A tyrosine on a strand of ATP phosphoribosyltransferase, an enzyme of histidine biosynthesis, offers a binder both an aromatic ring and a hydroxyl. Around it lie acidic residues, a hydrophobic patch and helices carrying lysine and arginine. Our target comes from the Terrabacteria group, and our binder is a 114-residue nanobody. All structures and binding effects here are model predictions, so experiments might tell a different story.

The target sequence: MIKIAMTKGRIQNQSMTLLKKAGYDILPILSMGRALQVKTADDFEFIFGKANDVVTFLEHGIVDVGFVGKDTLEDNDFKDYYELADLKIGNCCFALAAPPAYRKKEFQARKRIASKYPKVTKKYFETQKEDVEIIKLEGSVELGPVVGLSDAIVDLVETGNTLAANGLEIIARISEVSTRLIVNKSSFKFKEKEILEMVRRLNDVK

The starting nanobody: QVQLVESGGGLVQVGGSLRLSCVVSGSTGEPIIMGWYRQAPGKRREMVADITLYGSTDYAGSVKGRFTISRDNAKKTSYLQMNNVKPEDTGVYYCRLLAGDSYWGQGTQVTVSS

Predicted starting complex, target first:
């Protein structure tokens, strides 16, 4: 039995497509209705939740395996897992974005950076050896420069259409984000062959 | 075929440092995990350190804080930096590769002397 936590929504839908391509039984998942968990013919048990809850379930050993976005992993304090696969779904990237004038501007005070992802933002500017003020927003981060709250943003970018619509351009690409397969370290020790077989089959079809 | 070659073993004084290398040659799947195991005389082989393709690591409690595993994915090479070595670190160190199948190197001797 492998217990799997999967992030609800887009990640779930895309991950189920990948599991089907890998030859796994997804029919019980498609018909689970309001059930909180489901077993499949492959001796898997799935639970579904929000991204941070997937990490929590893995941390406390409730599940062996988690399907979760790299964005959640990078902004989460818990790091004591094996990351065993990049599933290559839900691709986007963290980017520094700003109005074009940002490139020419000489900053007399600390730059102000709006982001939903303060840890990712802090880490990036530390590698650039820049001291910045990070202003956390829960959403609509693109408004920061528009309303004069910030000089730039750090956010997830897929196509850039929302950035362009708000007069922003990508200044720097920070890191690639996709859905990752993470594993509880204790679970891996006891279920190594089963987990590696799942990773191999997913890698073959992604 | 697949071959794992360890190097960097030898004699090191207590409290000293040593760096082991393992180079993978031949065709494997993508090396998901590269690791180091060791075996002292009369004892079973035990895990020392592992590192995944994506940089996550694990360490045996006896080496945590003293040993550091790293990997160079382009060169298909793993490294074990052994700092502040102790007599109980003496043994044969084996490189392990997980890439669908499990592969082992021939081993390199590490001897810690006072």
């Amino acid at each position: 039995m492998i217990k799997i936590a999967m992030t609800k929504g887009r990640i779930q839908n895309q991950s189920m497509t990948l599991l089907k391509k890998a030859g796994y039984d997804i029919l019980p998942i498609l018909s689970m209705g309001r059930a909180l968990q489901v077993k499949t013919a492959d001796d898997f048990e799935f639970i579904f939740g929000k991204a941070n809850d997937v990490v929590t379930f893995l941390e406390h050993g409730i599940v062996d395996v988690g399907f979760v976005g790299k964005d959640t992993l990078e902004d989460n304090d818990f790091k004591d897992y094996y990351e065993l696969a990049d599933l290559k779904i839900g691709n986007c990237c963290f980017a520094l974005a700003a109005p074009p004038a940002y490139r020419k501007k000489e900053f007399q005070a600390r730059k102000r950076i709006a982001s939903k992802y303060p840890k990712v933002t802090k880490k990036y500017f530390e590698t650039q050896k820049e001291d910045v003020e990070i202003i956390k927003l829960e959403g609509s981060v693109e408004l920061g420069p528009v309303v004069g709250l910030s000089d730039a943003i750090v956010d997830l970018v897929e196509t850039g259409n929302t950035l362009a619509a708000n007069g922003l351009e990508i200044i720097a690409r920070i890191s690639e984000v996709s859905t990752r397969l993470i594993v509880n370290k204790s679970s891996f020790k006891f279920k190594e062959k089963e987990i590696l077989e799942m990773v191999r089959r997913l890698n073959d079809v992604k | 075929q697949v071959q794992l070659v360890e190097s960097g073993g030898g004699l090191v004084q207590v409290g000293g440092s040593l760096r082991l290398s393992c180079v993978v040659s031949g065709s494997t799947g993508e090396p998901i995990i590269m690791g180091w195991y060791r075996q002292a005389p009369g004892k079973r082989r035990e895990m020392v350190a592992d590192i995944t393709l994506y940089g996550s690591t694990d360490y045996a409690g006896s080496v945590k804080g003293r040993f550091t595993i790293s990997r160079d994915n382009a060169k298909k090479t793993s490294y074990l930096q052994m700092n502040n070595v102790k007599p109980e670190d003496t043994g044969v160190y084996y490189c392990r590769l997980l890439a669908g199948d499990s592969y082992w190197g021939q081993g390199t001797q590490v001897t810690v002397s006072s």

Numbering is sequential along each chain, with no antibody scheme. At the start, the binder's CDR1 meets the target's Leu84, Phe188 and Leu196, CDR2 lies along the strand from Tyr82 to Asp86, and CDR3 reaches Glu192 and Leu196.

The binder's Ser56, in CDR2, rests against the target's Tyr82 and hydrogen-bonds to the backbone of Glu83. Does p.Ser56Asp hurt predicted binding? Yes, badly. The model finds no convincing placement for this candidate. A negative charge is probably unwelcome so near Glu83 and the strand's backbone carbonyls.

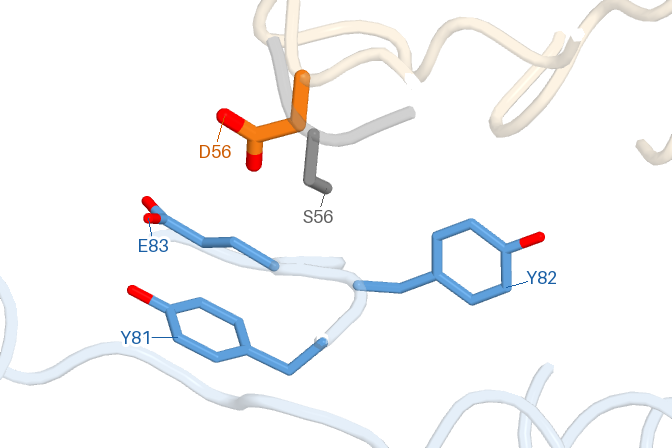
The p.Ser56Asp replacement beside the target's Tyr81, Tyr82 and Glu83, with the old side chain gray, the new one orange and target residues blue. In every panel, a dashed line is a polar contact in that particular model; the description keeps to bonds found in a majority of the models.

Gly100, in the binder's CDR3, has no lasting contact with the target. Is the p.Gly100Arg candidate predicted to bind worse than the starting design? No, it is better, and it becomes the best design so far. The arginine only grazes the target's Arg200, but the backbone of neighboring binder residue Ala99 gains a hydrogen bond to it. Replacing a flexible glycine may help settle the loop.

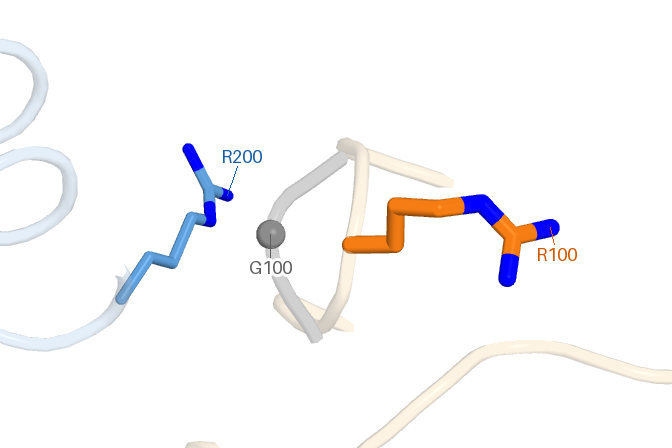
The p.Gly100Arg replacement and the target's Arg200.

The binder's Tyr54, in CDR2, lies across target residues Glu83 to Asp86 and hydrogen-bonds to the Asp86 backbone. Does p.Tyr54Phe retain less predicted affinity than the best design so far? No, it retains about the same, and tyrosine stays. Phenylalanine covers the same stretch without the hydrogen bond, which suggests that the ring matters more than the hydroxyl.

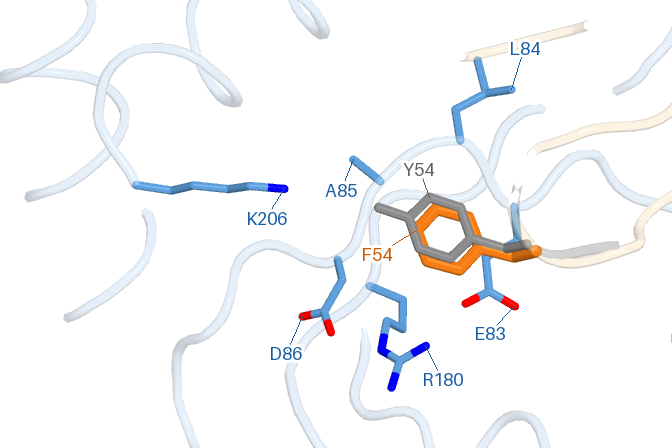
The p.Tyr54Phe replacement with the target's Glu83 to Asp86, Arg180 and Lys206.

In CDR3, the binder's Leu98 touches the target's Phe188 and Leu196. Should p.Leu98Asn be avoided? No, it boosts predicted binding and is carried forward with Arg100. Asparagine keeps only the Leu196 contact, but CDR1 adjusts: Glu30 forms a salt bridge with the target's Lys206, Ile32 reaches Leu84, and Ile33 trades Leu84 for Tyr82. The gain may come from this reseating of the binder more than from the amide itself.

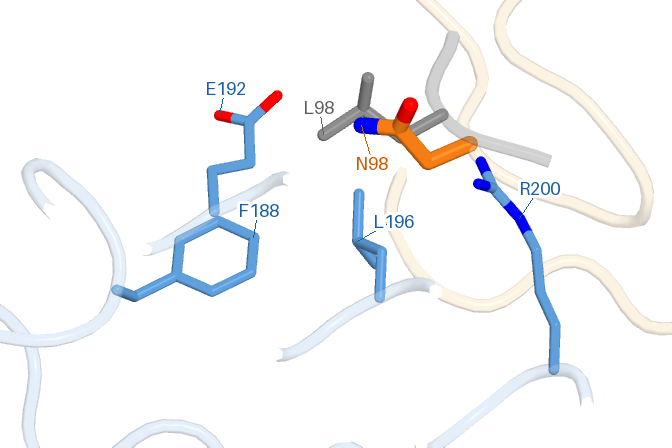
The p.Leu98Asn replacement among the target's Phe188, Glu192, Leu196 and Arg200.

The binder's Ile32, in CDR1, now nestles among the target's Leu84, Leu196 and Val199. Would ordering p.Ile32Asp give me a better binder than I have now? No, the prediction is a worse one, so isoleucine stays. Aspartate finds no regular partner, and although its CDR1 neighbors pick up contacts, CDR3 loses Asn98's contact with Leu196 and Ala99's bond to Arg200. A carboxylate is likely too costly to bury in this greasy patch.

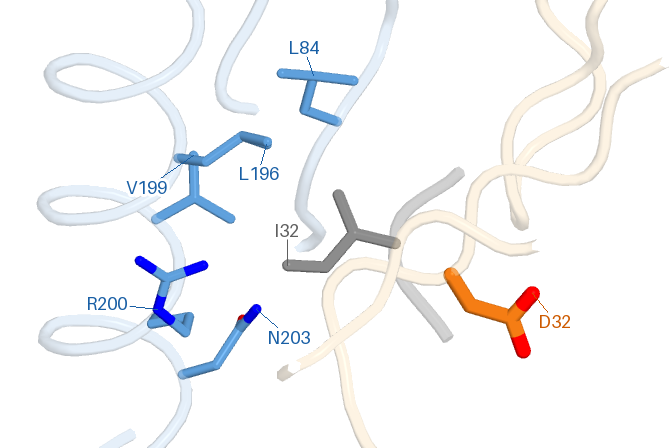
The p.Ile32Asp replacement near the target's Leu84, Leu196, Val199, Arg200 and Asn203.

Ala99, in the binder's CDR3, hydrogen-bonds through its backbone to the target's Arg200. Does p.Ala99Gln improve predicted binding? No, it makes it much worse and is dropped. Glutamine merely brushes Leu196, and the backbone bond is gone. Binder Glu30 loses Lys206, Ile32 loses Leu84 and Val199, and Arg100 ends up near the like-charged Arg200. The longer side chain seems to disturb how both loops sit.

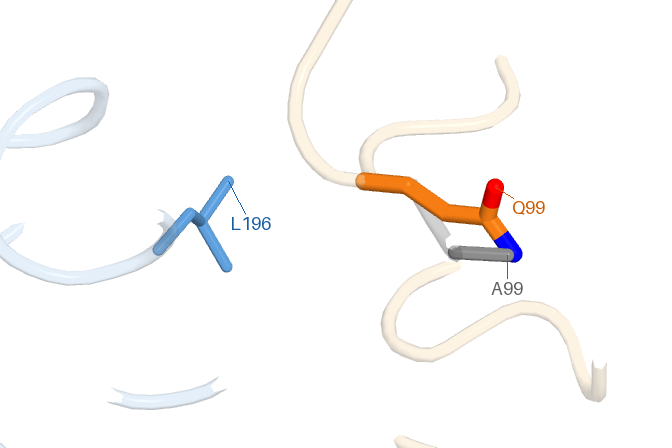
The p.Ala99Gln replacement and the target's Leu196.

In the best design so far, the binder's Arg100 also makes a backbone hydrogen bond to the target's Arg200. Does p.Arg100Asp hurt predicted binding? Yes, severely, so arginine remains. The nanobody adopts a different pose, in which the aspartate holds on to nothing. An acid might look like the natural partner for Arg200, but no such pair forms, and the contacts do not explain why.

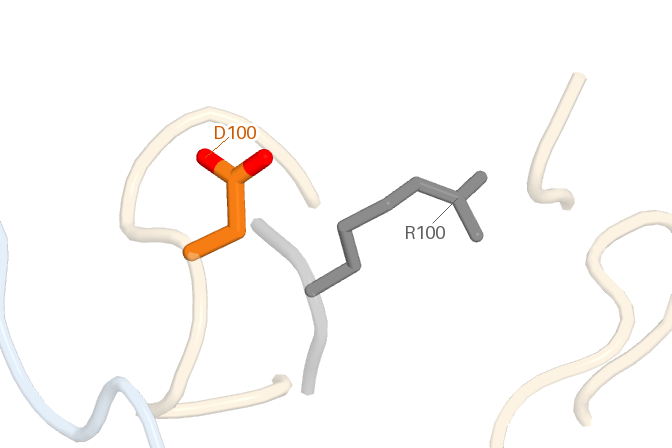
The p.Arg100Asp replacement, with the old binder laid onto the new pose and no target residue close enough to draw.

The binder's Asp58, in CDR2, leans on the target's Tyr82 and Lys185 and at this stage forms a salt bridge with Lys189. Is p.Asp58Glu predicted to bind worse than the best design so far? No, it is about equivalent, and aspartate is kept. Glutamate preserves the packing and moves the salt bridge to Lys185, while approaching the target's negative Asp80. Either acid can apparently find a lysine here.

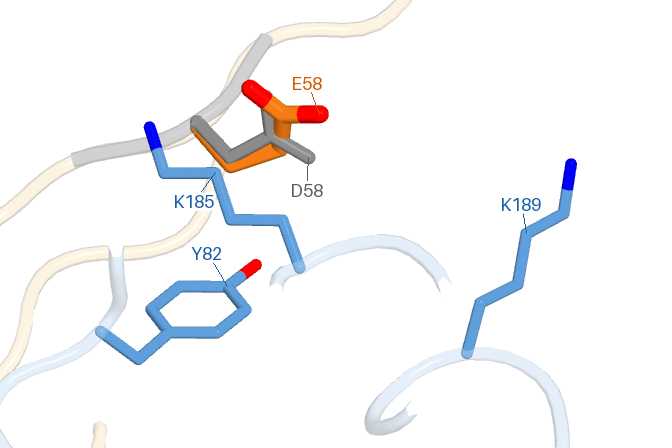
The p.Asp58Glu replacement with the target's Tyr82, Lys185 and Lys189.

Back in CDR3, the binder's Ala99 still has its backbone bond to the target's Arg200. Does p.Ala99Leu retain less predicted affinity than the best design so far? Yes, far less, and alanine stays. Leucine makes no dependable contact, and CDR1 loses the same Lys206, Leu84 and Val199 contacts as with glutamine. Since polar and hydrophobic replacements fare alike, size is the likely problem.

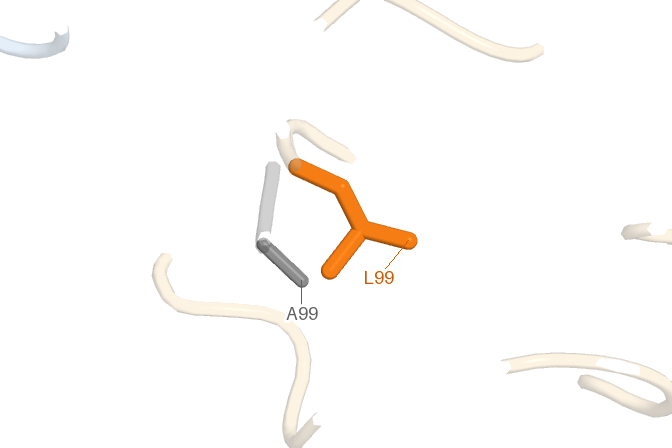
The p.Ala99Leu replacement, with no target residue near enough to show.

The binder's Tyr54 still spans the target's Glu83 to Asp86, with its hydrogen bond to the Asp86 backbone. Should p.Tyr54Val be avoided? Yes, predicted binding drops sharply. Valine reaches only Glu83 and Ala85. Nearby binder Thr52 loses its packing against Tyr82 and Glu83, and the salt bridge from Glu30 to Lys206 breaks. A short, branched side chain probably cannot cover the strand as a flat ring does.

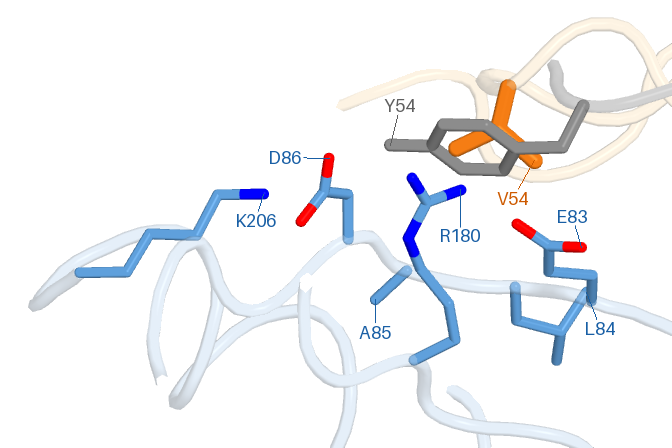
The p.Tyr54Val replacement with the target's Glu83 to Asp86, Arg180 and Lys206.

The stretch beneath the binder's Tyr54 includes the target's acidic Glu83 and Asp86. Would ordering p.Tyr54Lys give me a better binder? No, a much worse one is predicted, so tyrosine stays again. The model cannot settle on a complex. Lysine lacks the ring, and the target's nearby Lys70, Arg180 and Lys206 may offset any attraction to the acids.

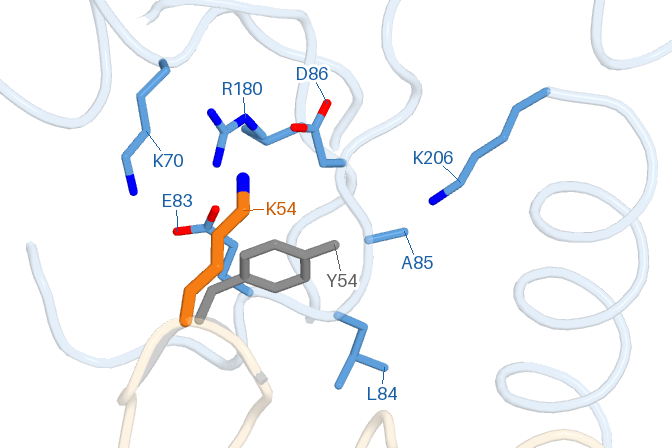
The p.Tyr54Lys replacement laid onto the earlier design's pose, among the target's Lys70, Glu83 to Asp86, Arg180 and Lys206.

The binder's Ser56 still touches the target's Tyr82 and bonds to the Glu83 backbone. Does p.Ser56Asn improve predicted binding? Yes, and it joins Asn98 and Arg100 in the best design so far. Asparagine hydrogen-bonds to the backbones of both Tyr81 and Glu83 and lies against Tyr81 and Tyr82. Binder Thr52 and Tyr54 give up Leu84, and Thr52 its bond to Glu83, while Asp101 gains a backbone bond to Arg200. Asparagine is shaped like aspartate but is neutral and can donate hydrogen bonds, which probably explains their opposite results.

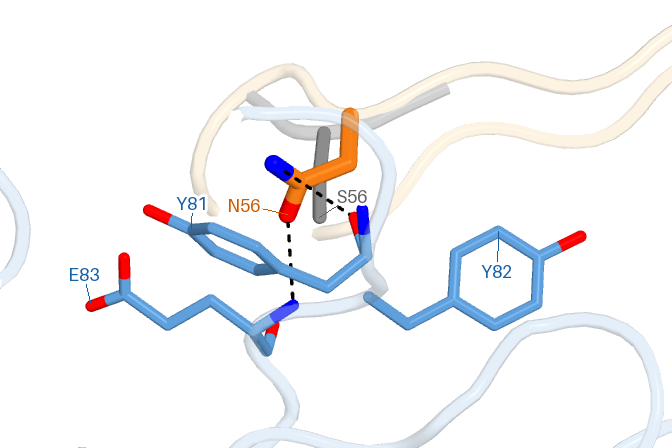
The p.Ser56Asn replacement beside the target's Tyr81, Tyr82 and Glu83.

The binder's Arg100 continues to meet the target's Arg200 through its backbone. Does p.Arg100Met hurt predicted binding? Yes, greatly, and it is set aside. No reliable pose emerges, although methionine is also long and flexible and has the same backbone groups. Arginine outperforms glycine, aspartate and methionine here, so its side chain seems to contribute something that the contacts do not reveal.

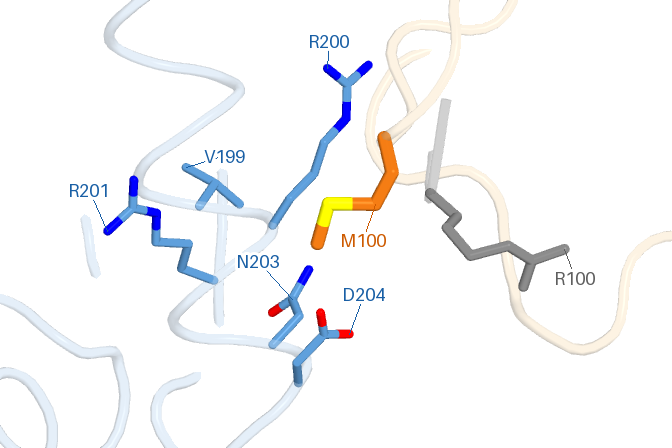
The p.Arg100Met replacement laid onto the earlier design's pose, near the target's Val199, Arg200, Arg201, Asn203 and Asp204.

The binder's Tyr54 now rests on the target's Glu83 and Ala85 and keeps its bond to the Asp86 backbone. Is p.Tyr54Arg predicted to bind worse than the best design so far? Yes, far worse, and it is not kept. As with lysine, the model gives no trustworthy arrangement. Even arginine's flat tip appears unable to stand in for a neutral aromatic ring, perhaps because of the positive target residues nearby.

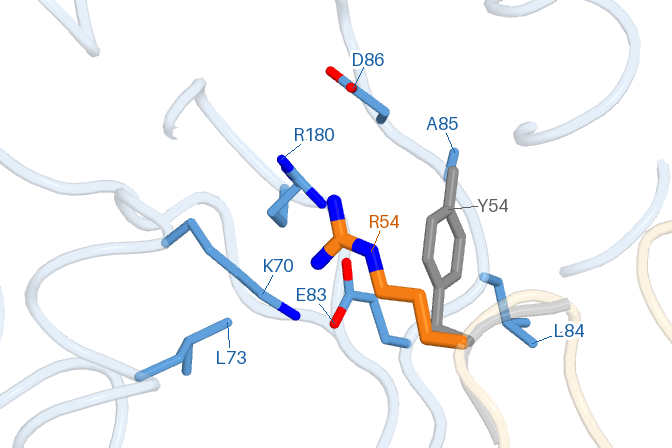
The p.Tyr54Arg replacement laid onto the earlier design's pose, with the target's Lys70, Leu73, Glu83 to Asp86 and Arg180.

Ser102, in the binder's CDR3, hydrogen-bonds to the target's Arg200. Does p.Ser102Met retain less predicted affinity than the best design so far? Yes, it retains less, and serine stays. Methionine only skims Arg200, and binder Asp101 loses its backbone bond to that residue, though Asn98 gains a hydrogen bond there. A larger, nonpolar side chain may unsettle the loop around the arginine.

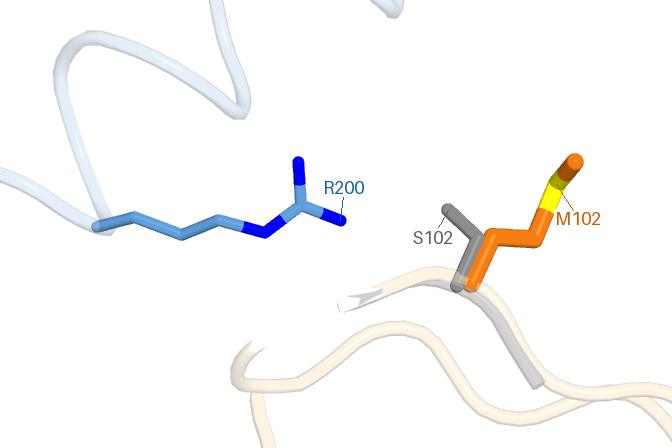
The p.Ser102Met replacement and the target's Arg200.

That leaves the binder's Ser102 bonded to the target's Arg200 as before. Should p.Ser102Asp be avoided? Not necessarily: it is predicted to be neutral, though serine is retained. Aspartate makes only glancing contact with Arg200, and the rest of the interface holds. Serine's own hydrogen bond therefore looks dispensable, provided the replacement is small and polar enough to leave the loop undisturbed.

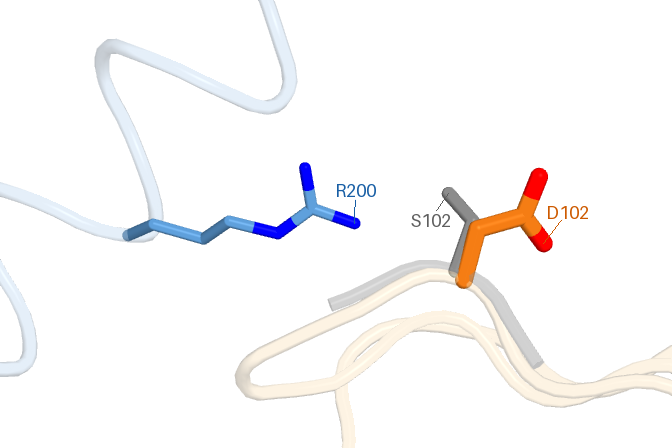
The p.Ser102Asp replacement and the target's Arg200.

The best design overall is p.Ser56Asn/p.Leu98Asn/p.Gly100Arg. It is predicted to bind far better than the starting nanobody, and its interface is modelled with confidence.

The final sequence: QVQLVESGGGLVQVGGSLRLSCVVSGSTGEPIIMGWYRQAPGKRREMVADITLYGNTDYAGSVKGRFTISRDNAKKTSYLQMNNVKPEDTGVYYCRLNARDSYWGQGTQVTVSS

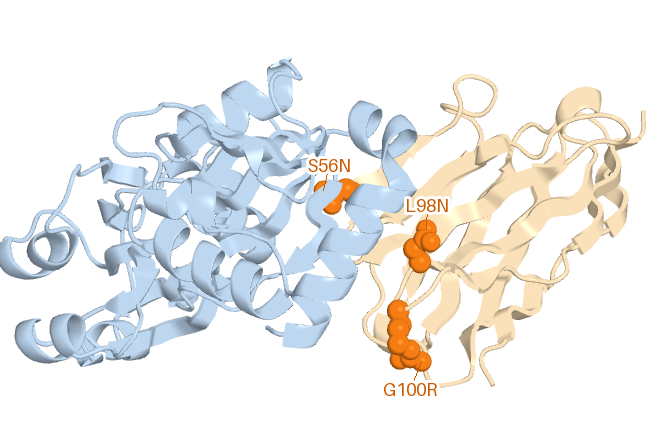
The whole final complex, with the target pale blue, the binder pale orange and the side chains that differ from the start shown as orange spheres.

So what does this target want from a binder? Along its Tyr81 to Asp86 stretch, the predictions favor an aromatic ring at binder position 54 and a neutral hydrogen-bond donor at 56, preferably asparagine. Either acid at 58 suits the neighboring lysines. The target's Leu84, Leu196 and Val199 call for a hydrophobic side chain such as isoleucine at 32, with binder Ile33 against Tyr82 and Phe188. Salt bridges from binder Glu30 to Lys206 and Arg96 to Glu192 complete the picture, though neither binder residue is tested by replacement.

In CDR3, the predictions favor a loop that presents the backbone of residues 99 to 101 to the target's Arg200, with asparagine at 98, a small alanine at 99, arginine at 100 and a small polar residue at 102. They disfavor aspartate at 32, 56 or 100, valine or a positive charge at 54, bulk at 99, and methionine at 100 or 102. Opposite charges alone are a poor guide here, since none of the replacements that offer one to a nearby target residue improves predicted binding.